# Fitting a minibinder to a hydrophobic patch among arginines

How do you cover a greasy patch of protein when it is surrounded by charge? That is the problem posed by our site on a hemerythrin-like domain-containing protein from Aquisalimonas sp. 2447. Leucines and aromatic rings lie beside arginines and acids, and burying a charged group without a partner is costly.

Here is the target: MADLTDKMRLERCRIIRLLDLQLGSRPGTSEWNDGLNQLERIVERQFAREDDLVLGARCAPNGQGYVRDLYTQVAELRGRVPRLFSEARASNPDMAFMGYLRLSVTLRRWADFLERGI

And here is our starting minibinder, 93 residues long: EEEEEEEEEESEEFEELDDEEFDNIASKYVMDAFKNGKVDKKEFVEDFRKYIKENYGFKLTDDQIDMLILFYNVMKKMFAYFYGIDELEEALK

A model of the two together, with the target as the first chain:
Amino acid sequence: MADLTDKMRLERCRIIRLLDLQLGSRPGTSEWNDGLNQLERIVERQFAREDDLVLGARCAPNGQGYVRDLYTQVAELRGRVPRLFSEARASNPDMAFMGYLRLSVTLRRWADFLERGI
Amino acid sequence: EEEEEEEEEESEEFEELDDEEFDNIASKYVMDAFKNGKVDKKEFVEDFRKYIKENYGFKLTDDQIDMLILFYNVMKKMFAYFYGIDELEEALK
């Protein structure tokens, strides 16, 4: 439990670092899109891990309602993420730039909510 | 002295924008601000507060201010990468 939570925190930190590394390429290029595709797979895997954690907490004898409530609070932010990845991959560089700006802010808020709550 | 505490929790009436609408407005505003050299953080936040009040008629929540600051910080980083340090330094004067 503490070990799993530490792994999830480290992966969220890795995701935020990858957002910064993404800026090493230009919006609208194939390199940019390849980076976003890799980042999206990592983010989706992390969301699935968090869903498994919430399910485990609900089944525990004493329940971890705090963990469940925390993940419910970020659910709206997570719900925006697939569309924002699509916008960040727009062929128009200005649209991709703006999509990435919104994506980066949304993922940073997601990570910040979970870091302060845990 | 039967004072009904029908105090206006104005947050409900002032949250007419959903979060995606706020994101769209904030992202465009921060882009325009950086392109026009308005990159001082305090002035940016106060100018945005005035913009929202004047154009949409509500006050920003603390959460919206925190999100706006994230937009500013991310844009500052992206602007330096894609538009160059000289343009950022000139805008910060």

The binder's helix 3 lies across target Leu23, Phe97, Leu101 and Val105, while its helix 1 reaches target Arg80, Arg83 and Arg102. Each trial modifies the current lead, the best design so far, and is compared with it. Every structure and binding outcome here is a computational prediction, and none has been measured.

## Trial 1

We begin with Lys28 to Asn and Val74 to Glu, and predicted affinity increases. On helix 1, Lys28 only grazes target Met98, whereas asparagine hydrogen-bonds to target Arg102. On helix 3, Val74 makes nonpolar contact with target Leu101, Val105 and Arg108. Glutamate still touches Leu101, but adds a hydrogen bond to target Ser104 and a salt bridge to Arg108. Either substitution could explain the gain, and both enter the current lead.

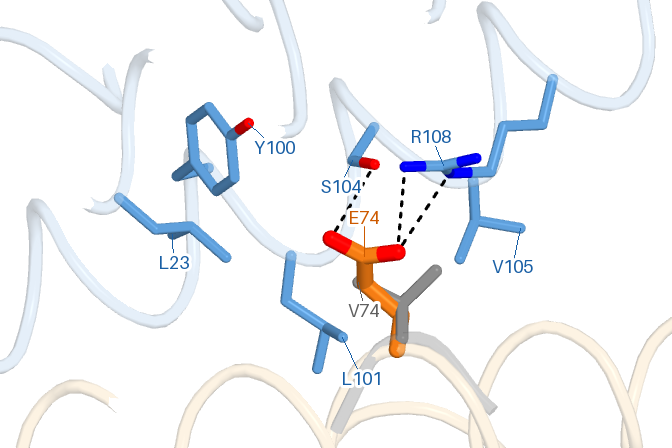
Val74 to Glu near target Leu101, Ser104 and Arg108, with the old side chain gray, the new one orange and target residues blue. The close-ups each come from a single predicted structure, whose polar contacts are dashed; the discussion ignores those that don't recur across predictions.

## Trial 2

With Asp19 to Gln and Glu74 to Trp, the design ranks lower. Glutamine rests against target Arg80 but cannot keep the aspartate's salt bridge. Tryptophan reaches target Leu19 and Asp20, yet gives up the polar bonds to Ser104 and Arg108. The added bulk apparently fails to repay those losses, and we keep the current lead.

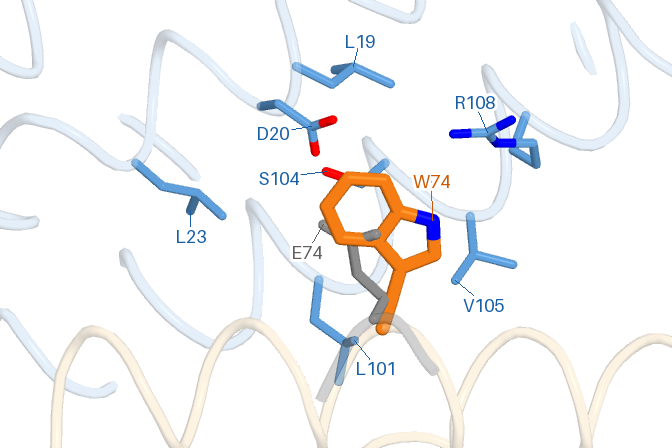
Glu74 to Trp, with target Leu19, Asp20, Ser104 and Arg108.

## Trial 3

Glu20 to Arg, Asn28 to Lys, Glu74 to Tyr and Met78 to Tyr together leave the ranking about the same. Helix 1 loses its salt bridge to target Arg83 and the asparagine's hydrogen bond. But Tyr74 hydrogen-bonds to target Asp20 and Arg108, and covers Leu23, Phe97, Tyr100 and Leu101, the very pocket Met78 fills in the current lead. Tyr78 instead meets target Pro27 and Phe97 and hydrogen-bonds to Asp94. Gains and losses may cancel, and nothing is adopted.

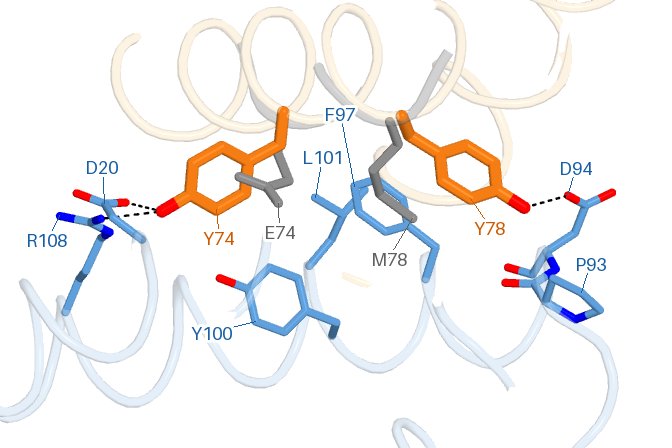
Glu74 to Tyr and Met78 to Tyr near target Asp20, Asp94 and Phe97, with the old binder overlaid on the new pose.

## Trial 4

Next come Glu20 to Arg and Asp23 to Asn, and predicted affinity holds steady. The binder's salt bridges from these positions to target Arg83 and Arg80 disappear, and Arg20 faces a like charge. Meanwhile, binder Asp63 and Asp66 pair with target Arg109. Either those pairs compensate or the original bridges contribute little. The current lead stays.

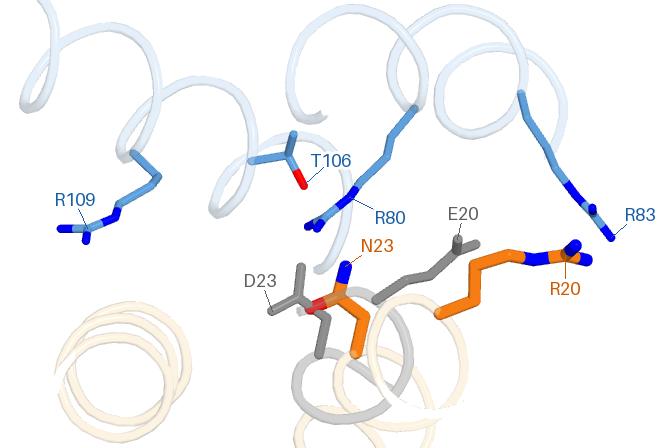
Asp23 to Asn and Glu20 to Arg, beside target Arg80 and Arg83.

## Trial 5

The combination of Glu20 to Ile, Glu74 to Asp, Met78 to Leu and Tyr81 to Leu is expected to be a much weaker binder. Ile20 loses the bridge to target Arg83, while Leu81 preserves contact with target Leu23. Asp74 keeps its polar bonds but no longer reaches target Leu101. Leu78, shorter and branched, touches only Leu23 of the methionine's pocket. Poorer coverage of the hydrophobic patch is a plausible cause, and we discard the variant.

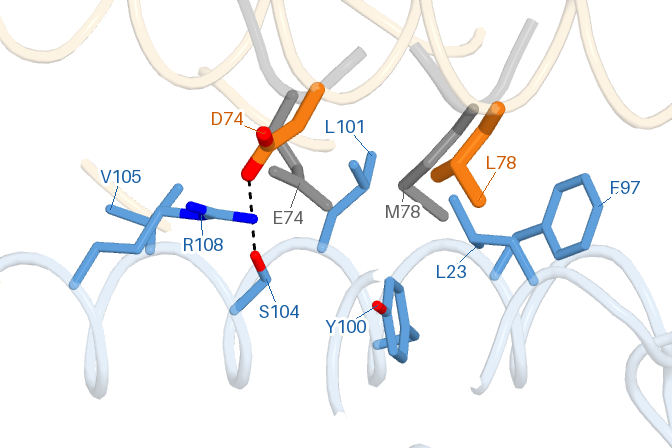
Glu74 to Asp and Met78 to Leu, facing target Leu23, Phe97, Tyr100 and Leu101.

## Trial 6

Glu20 to Asp, Phe71 to Arg, Lys77 to Leu and Phe82 to Ala rank far worse. The model cannot place this binder reliably, so we reason from the current lead. There, Phe71 lies against target Leu101, Arg102 and Val105, an awkward spot for another positive charge. Lys77 pairs with target Asp20, and Phe82 covers target Pro27, Trp32 and Phe97. Any of these substitutions could hurt, and none is kept.

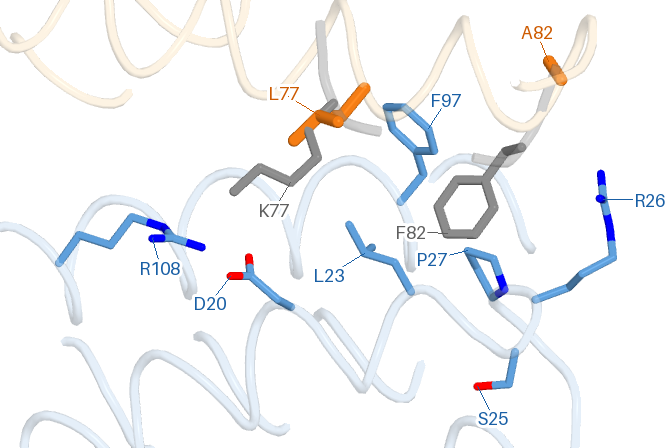
Phe82 to Ala and Lys77 to Leu, overlaid on the earlier pose near target Asp20, Pro27 and Phe97.

## Trial 7

Now take Asp23 to Ser, Asn24 to Lys, Phe71 to Tyr and Tyr81 to Ala: the design is predicted to bind more tightly. Tyr71 retains the phenylalanine's contacts with target Leu101, Arg102 and Val105. Ser23 gives up the bridge to target Arg80, Ala81 largely withdraws from target Leu23, and position 24 only brushes Arg102 before and after. The contacts do not explain the improvement. All four substitutions join the current lead.

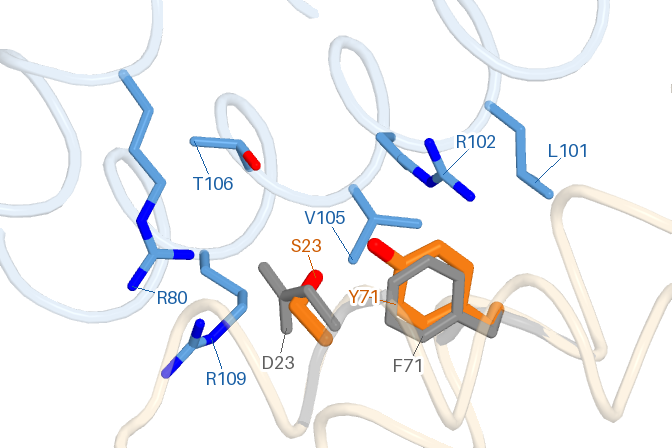
Phe71 to Tyr and Asp23 to Ser, with target Arg80, Leu101, Arg102 and Val105.

## Trial 8

Glu4 to Gln and Glu20 to Asp bring no clear change in rank. Position 4 is in a loop with no lasting target contact. Asp20 on the binder keeps the bridge to target Arg83 and adds one to Arg80, to no evident benefit. We leave both behind, though this aspartate now looks an unlikely culprit in trial 6.

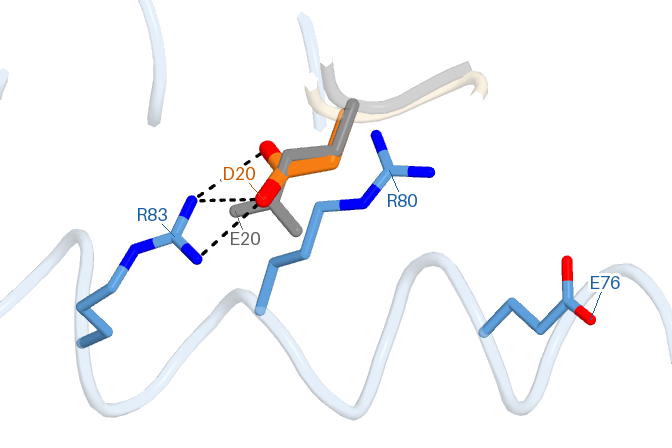
Glu20 to Asp, among target Glu76, Arg80 and Arg83.

## Trial 9

Predicted affinity decreases sharply with Asp19 to Lys, Glu20 to Met, Ser23 to Val and Tyr83 to Phe. No dependable complex emerges. In the current lead, Asp19 bridges target Arg80 and Arg109, so lysine would replace attraction with repulsion. Met20 also removes an acid, while Val23 and Phe83 remove hydroxyls near target Arg80 and Phe97, respectively. The charge reversal is a reasonable suspect, and the set is dropped.

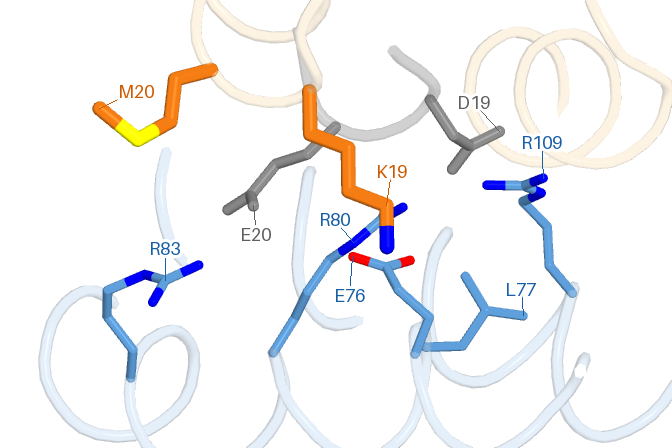
Glu20 to Met and Asp19 to Lys, overlaid on the earlier pose near target Arg80, Arg83 and Arg109.

## Trial 10

Val30 to Tyr, Leu70 to Trp, Glu74 to Gln and Tyr83 to Val rank much lower, and the binding geometry becomes uncertain. Val30 sits at the edge of target Leu101, and Leu70 against target Val105, Arg108 and Arg109, so larger rings might crowd both places. Gln74 cannot form a salt bridge, and Val83 offers target Phe97 less surface. We cannot separate these effects, and keep none of the substitutions.

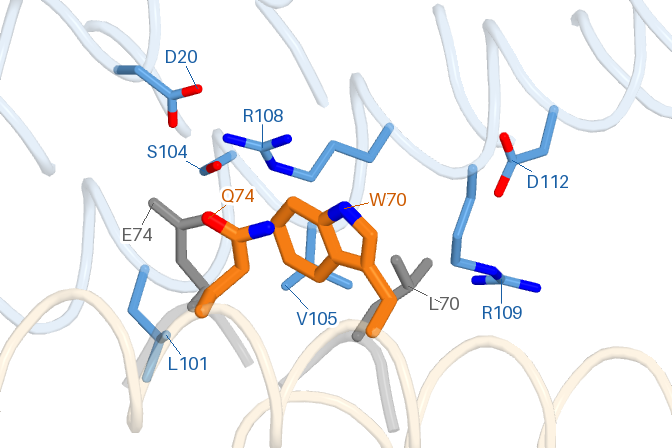
Glu74 to Gln and Leu70 to Trp, overlaid on the earlier pose near target Ser104, Val105, Arg108 and Arg109.

## Trial 11

With Glu74 to Lys and Tyr83 to Arg, we expect a far weaker binder. Without a trustworthy pose, we can only infer why. Lysine would face target Arg108 where glutamate pairs with it, and arginine would put charge where tyrosine meets target Phe97. The current lead remains.

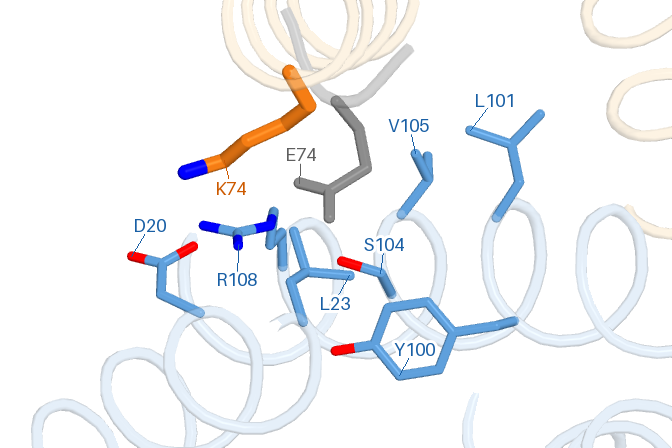
Glu74 to Lys, overlaid on the earlier pose near target Asp20, Ser104 and Arg108.

## Trial 12

Glu4 to Arg and Phe82 to Val leave predicted affinity essentially unchanged. Position 4 stays clear of the interface. Valine loses the ring's contacts with target Leu23 and Trp32, but keeps Pro27 and Phe97, and its backbone hydrogen-bonds to target Arg26. A smaller hydrophobic group seems sufficient here, though the pair is not adopted.

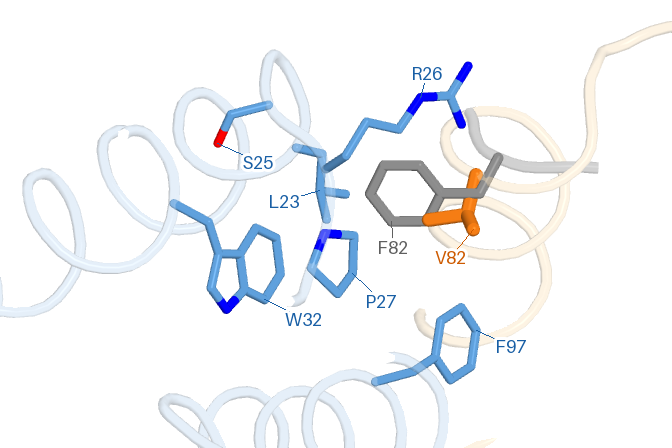
Phe82 to Val, with target Leu23, Arg26, Pro27, Trp32 and Phe97.

## Trial 13

For Glu4 to Asp, Glu6 to Lys, Ile85 to Tyr and Ala91 to Lys, the ranking is much the same. All lie in binder loops and make no persistent target contact before or after, which probably explains why even a charge reversal passes unnoticed. The current lead stands.

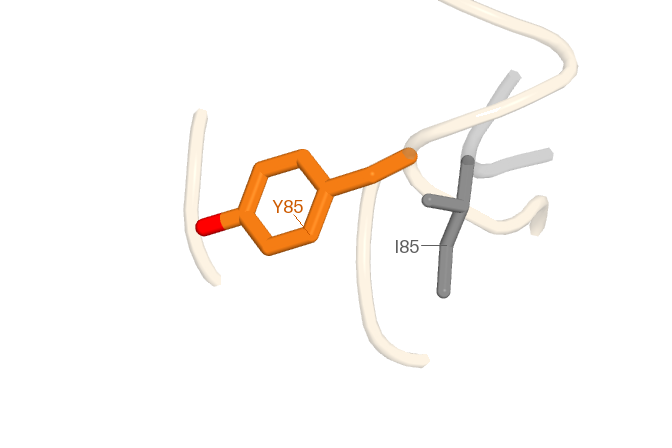
Ile85 to Tyr, with no target residue near enough to draw.

## Trial 14

Asp19 to Ile, Ser27 to Trp, Asp66 to Trp and Met78 to Phe rank far worse, with no reliable placement on the target. Isoleucine cannot keep the aspartate's salt bridges. Tryptophans replace a small hydrogen-bonding group against target Arg102 and a peripheral acid near target Arg116. Phenylalanine may fit the methionine's pocket poorly, but Tyr78 is tolerated in trial 3, so we cannot simply blame a ring. We set these aside.

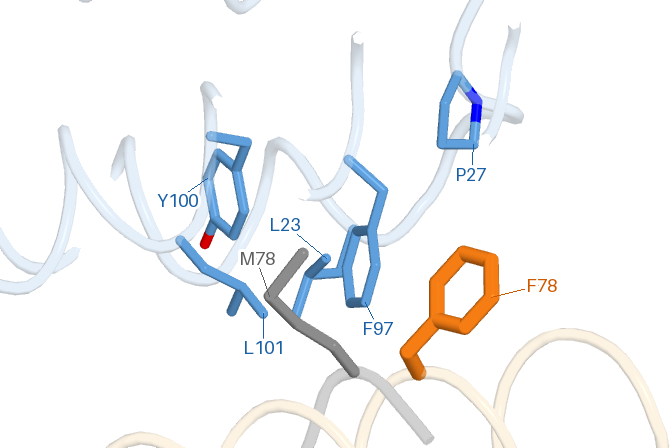
Met78 to Phe, with target Leu23, Phe97, Tyr100 and Leu101.

## Trial 15

Glu4 to Asp and Lys53 to Arg make little difference to predicted affinity. Both preserve charge, and neither the loop position nor the helix 2 position engages the target steadily. Neither is carried forward.

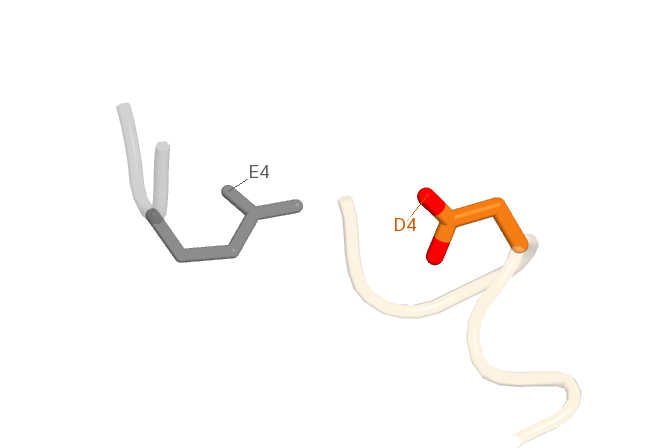
Glu4 to Asp, with the old binder overlaid on the new pose and no target residue in range.

## Trial 16

Glu4 to Asn and Glu20 to Trp rank about level with the current lead, which we retain. Asn4 remains off the interface. Trp20 gives up the bridge to target Arg83 and lies against target Arg80 and Arg102. Since aspartate and arginine are also tolerated, position 20 appears undemanding.

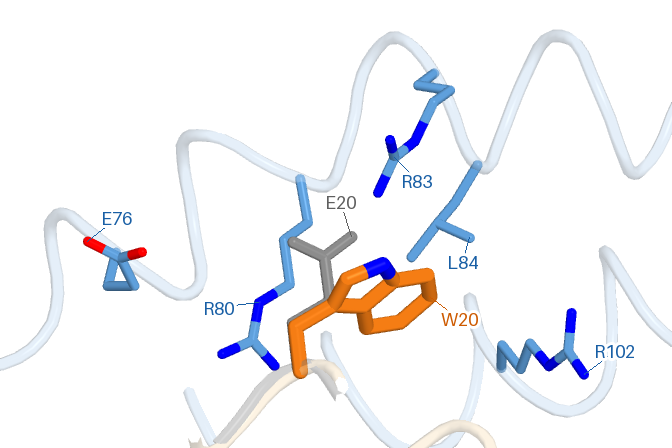
Glu20 to Trp, with target Arg80, Arg83 and Arg102.

## Trial 17

The design carrying Ser23 to Asp, Ser27 to Val, Met31 to Leu and Met78 to Ser is predicted to bind much more weakly. The restored Asp23 forms no bridge to target Arg80. Val27 loses the serine's hydrogen bond to target Arg102, and binder Asn28 loses its own too. Leu31 no longer reaches target Phe97, and Ser78 lets go of target Tyr100 and Leu101. Both kinds of loss probably contribute, and the variant is discarded.

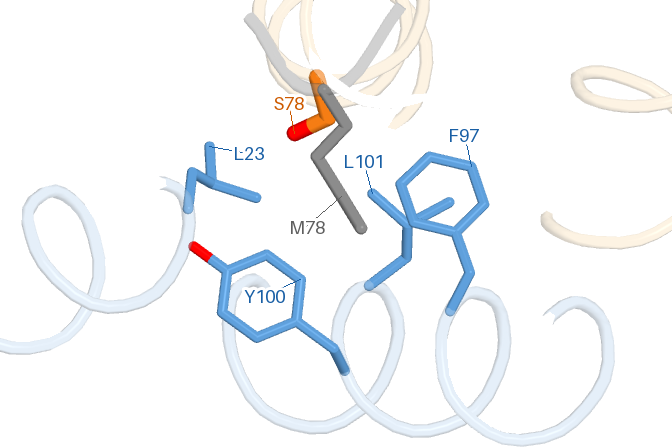
Met78 to Ser, facing target Leu23, Phe97, Tyr100 and Leu101.

## Trial 18

Ser27 to Ala, Glu74 to His, Lys77 to Pro and Ala81 to Glu rank far lower, leaving the pose unresolved. The substitutions remove the groups that pair with target Arg102, Arg108 and Asp20, and put an acid near target Leu23. Proline, lacking a backbone NH, may also disrupt helix 3. We keep the current lead.

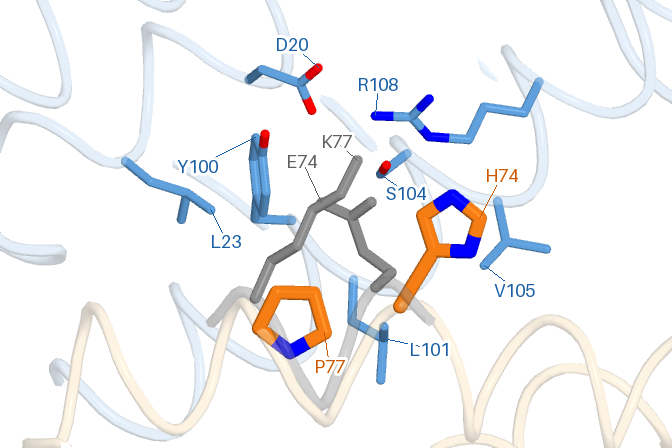
Glu74 to His and Lys77 to Pro, overlaid on the earlier pose near target Asp20, Ser104 and Arg108.

## Trial 19

With Glu4 to Gln, Glu74 to Asp, Lys77 to Glu and Phe79 to Leu, predicted affinity decreases greatly. Gln4 stays away from the target, and Leu79 loses only a glancing contact with target Phe97. Asp74 keeps its bonds to target Ser104 and Arg108. Glu77, however, cannot pair with target Asp20 as lysine does. That loss is a likely cause, although Asp74 also appears in trial 5 and cannot be cleared. None is retained.

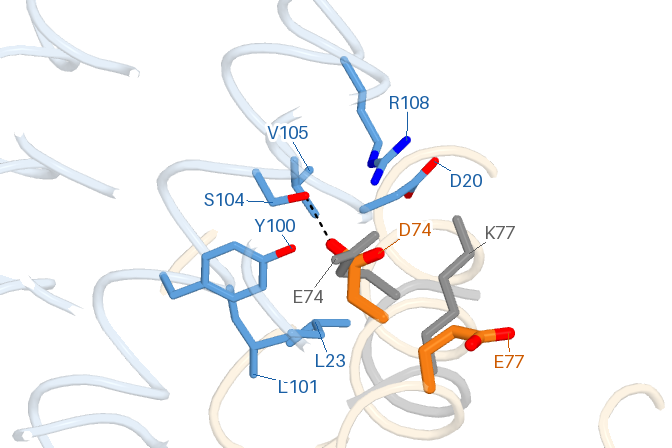
Glu74 to Asp and Lys77 to Glu, with target Asp20, Ser104 and Arg108.

## The resulting design

The best design overall comes from trial 7. It ranks above the start, has a confidently modelled interface, and carries Ser23, Lys24, Asn28, Tyr71, Glu74 and Ala81.

Its sequence is: EEEEEEEEEESEEFEELDDEEFSKIASNYVMDAFKNGKVDKKEFVEDFRKYIKENYGFKLTDDQIDMLILYYNEMKKMFAAFYGIDELEEALK

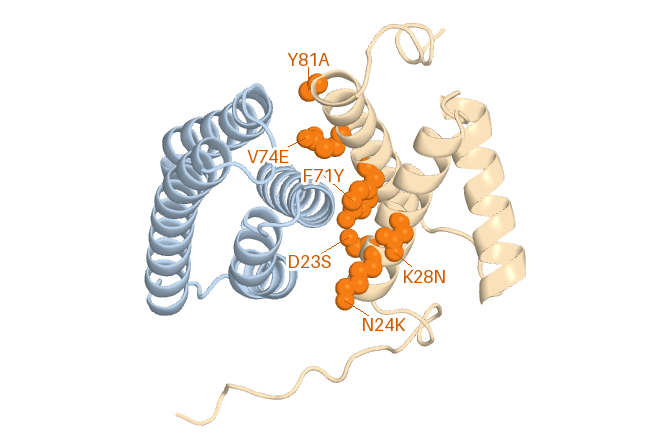
The final complex, with the target pale blue, the binder pale orange and side chains differing from the start as orange spheres.

## What this target wants

The predictions favor a hydrophobic face with well-placed polar partners. On the binder, Met78 fills the pocket of target Leu23, Phe97, Tyr100 and Leu101, while Met31, Met75, Phe82 and Tyr83 surround target Phe97. Leu70 and an aromatic ring at 71 cover target Val105.

Around that face, the favored pairings are binder Glu74 with target Ser104 and Arg108, binder Lys77 with target Asp20, binder Asp19 with target Arg80 and Arg109, and binder Ser27 and Asn28 with target Arg102. There is latitude at binder position 20, in the loop positions tried, and for valine at 82.

The predictions argue against shrinking Met78, reversing the charge at binder positions 19, 74 or 77, and putting charge on the hydrophobic face. Because the substitutions come in groups, these preferences remain inferences about each position.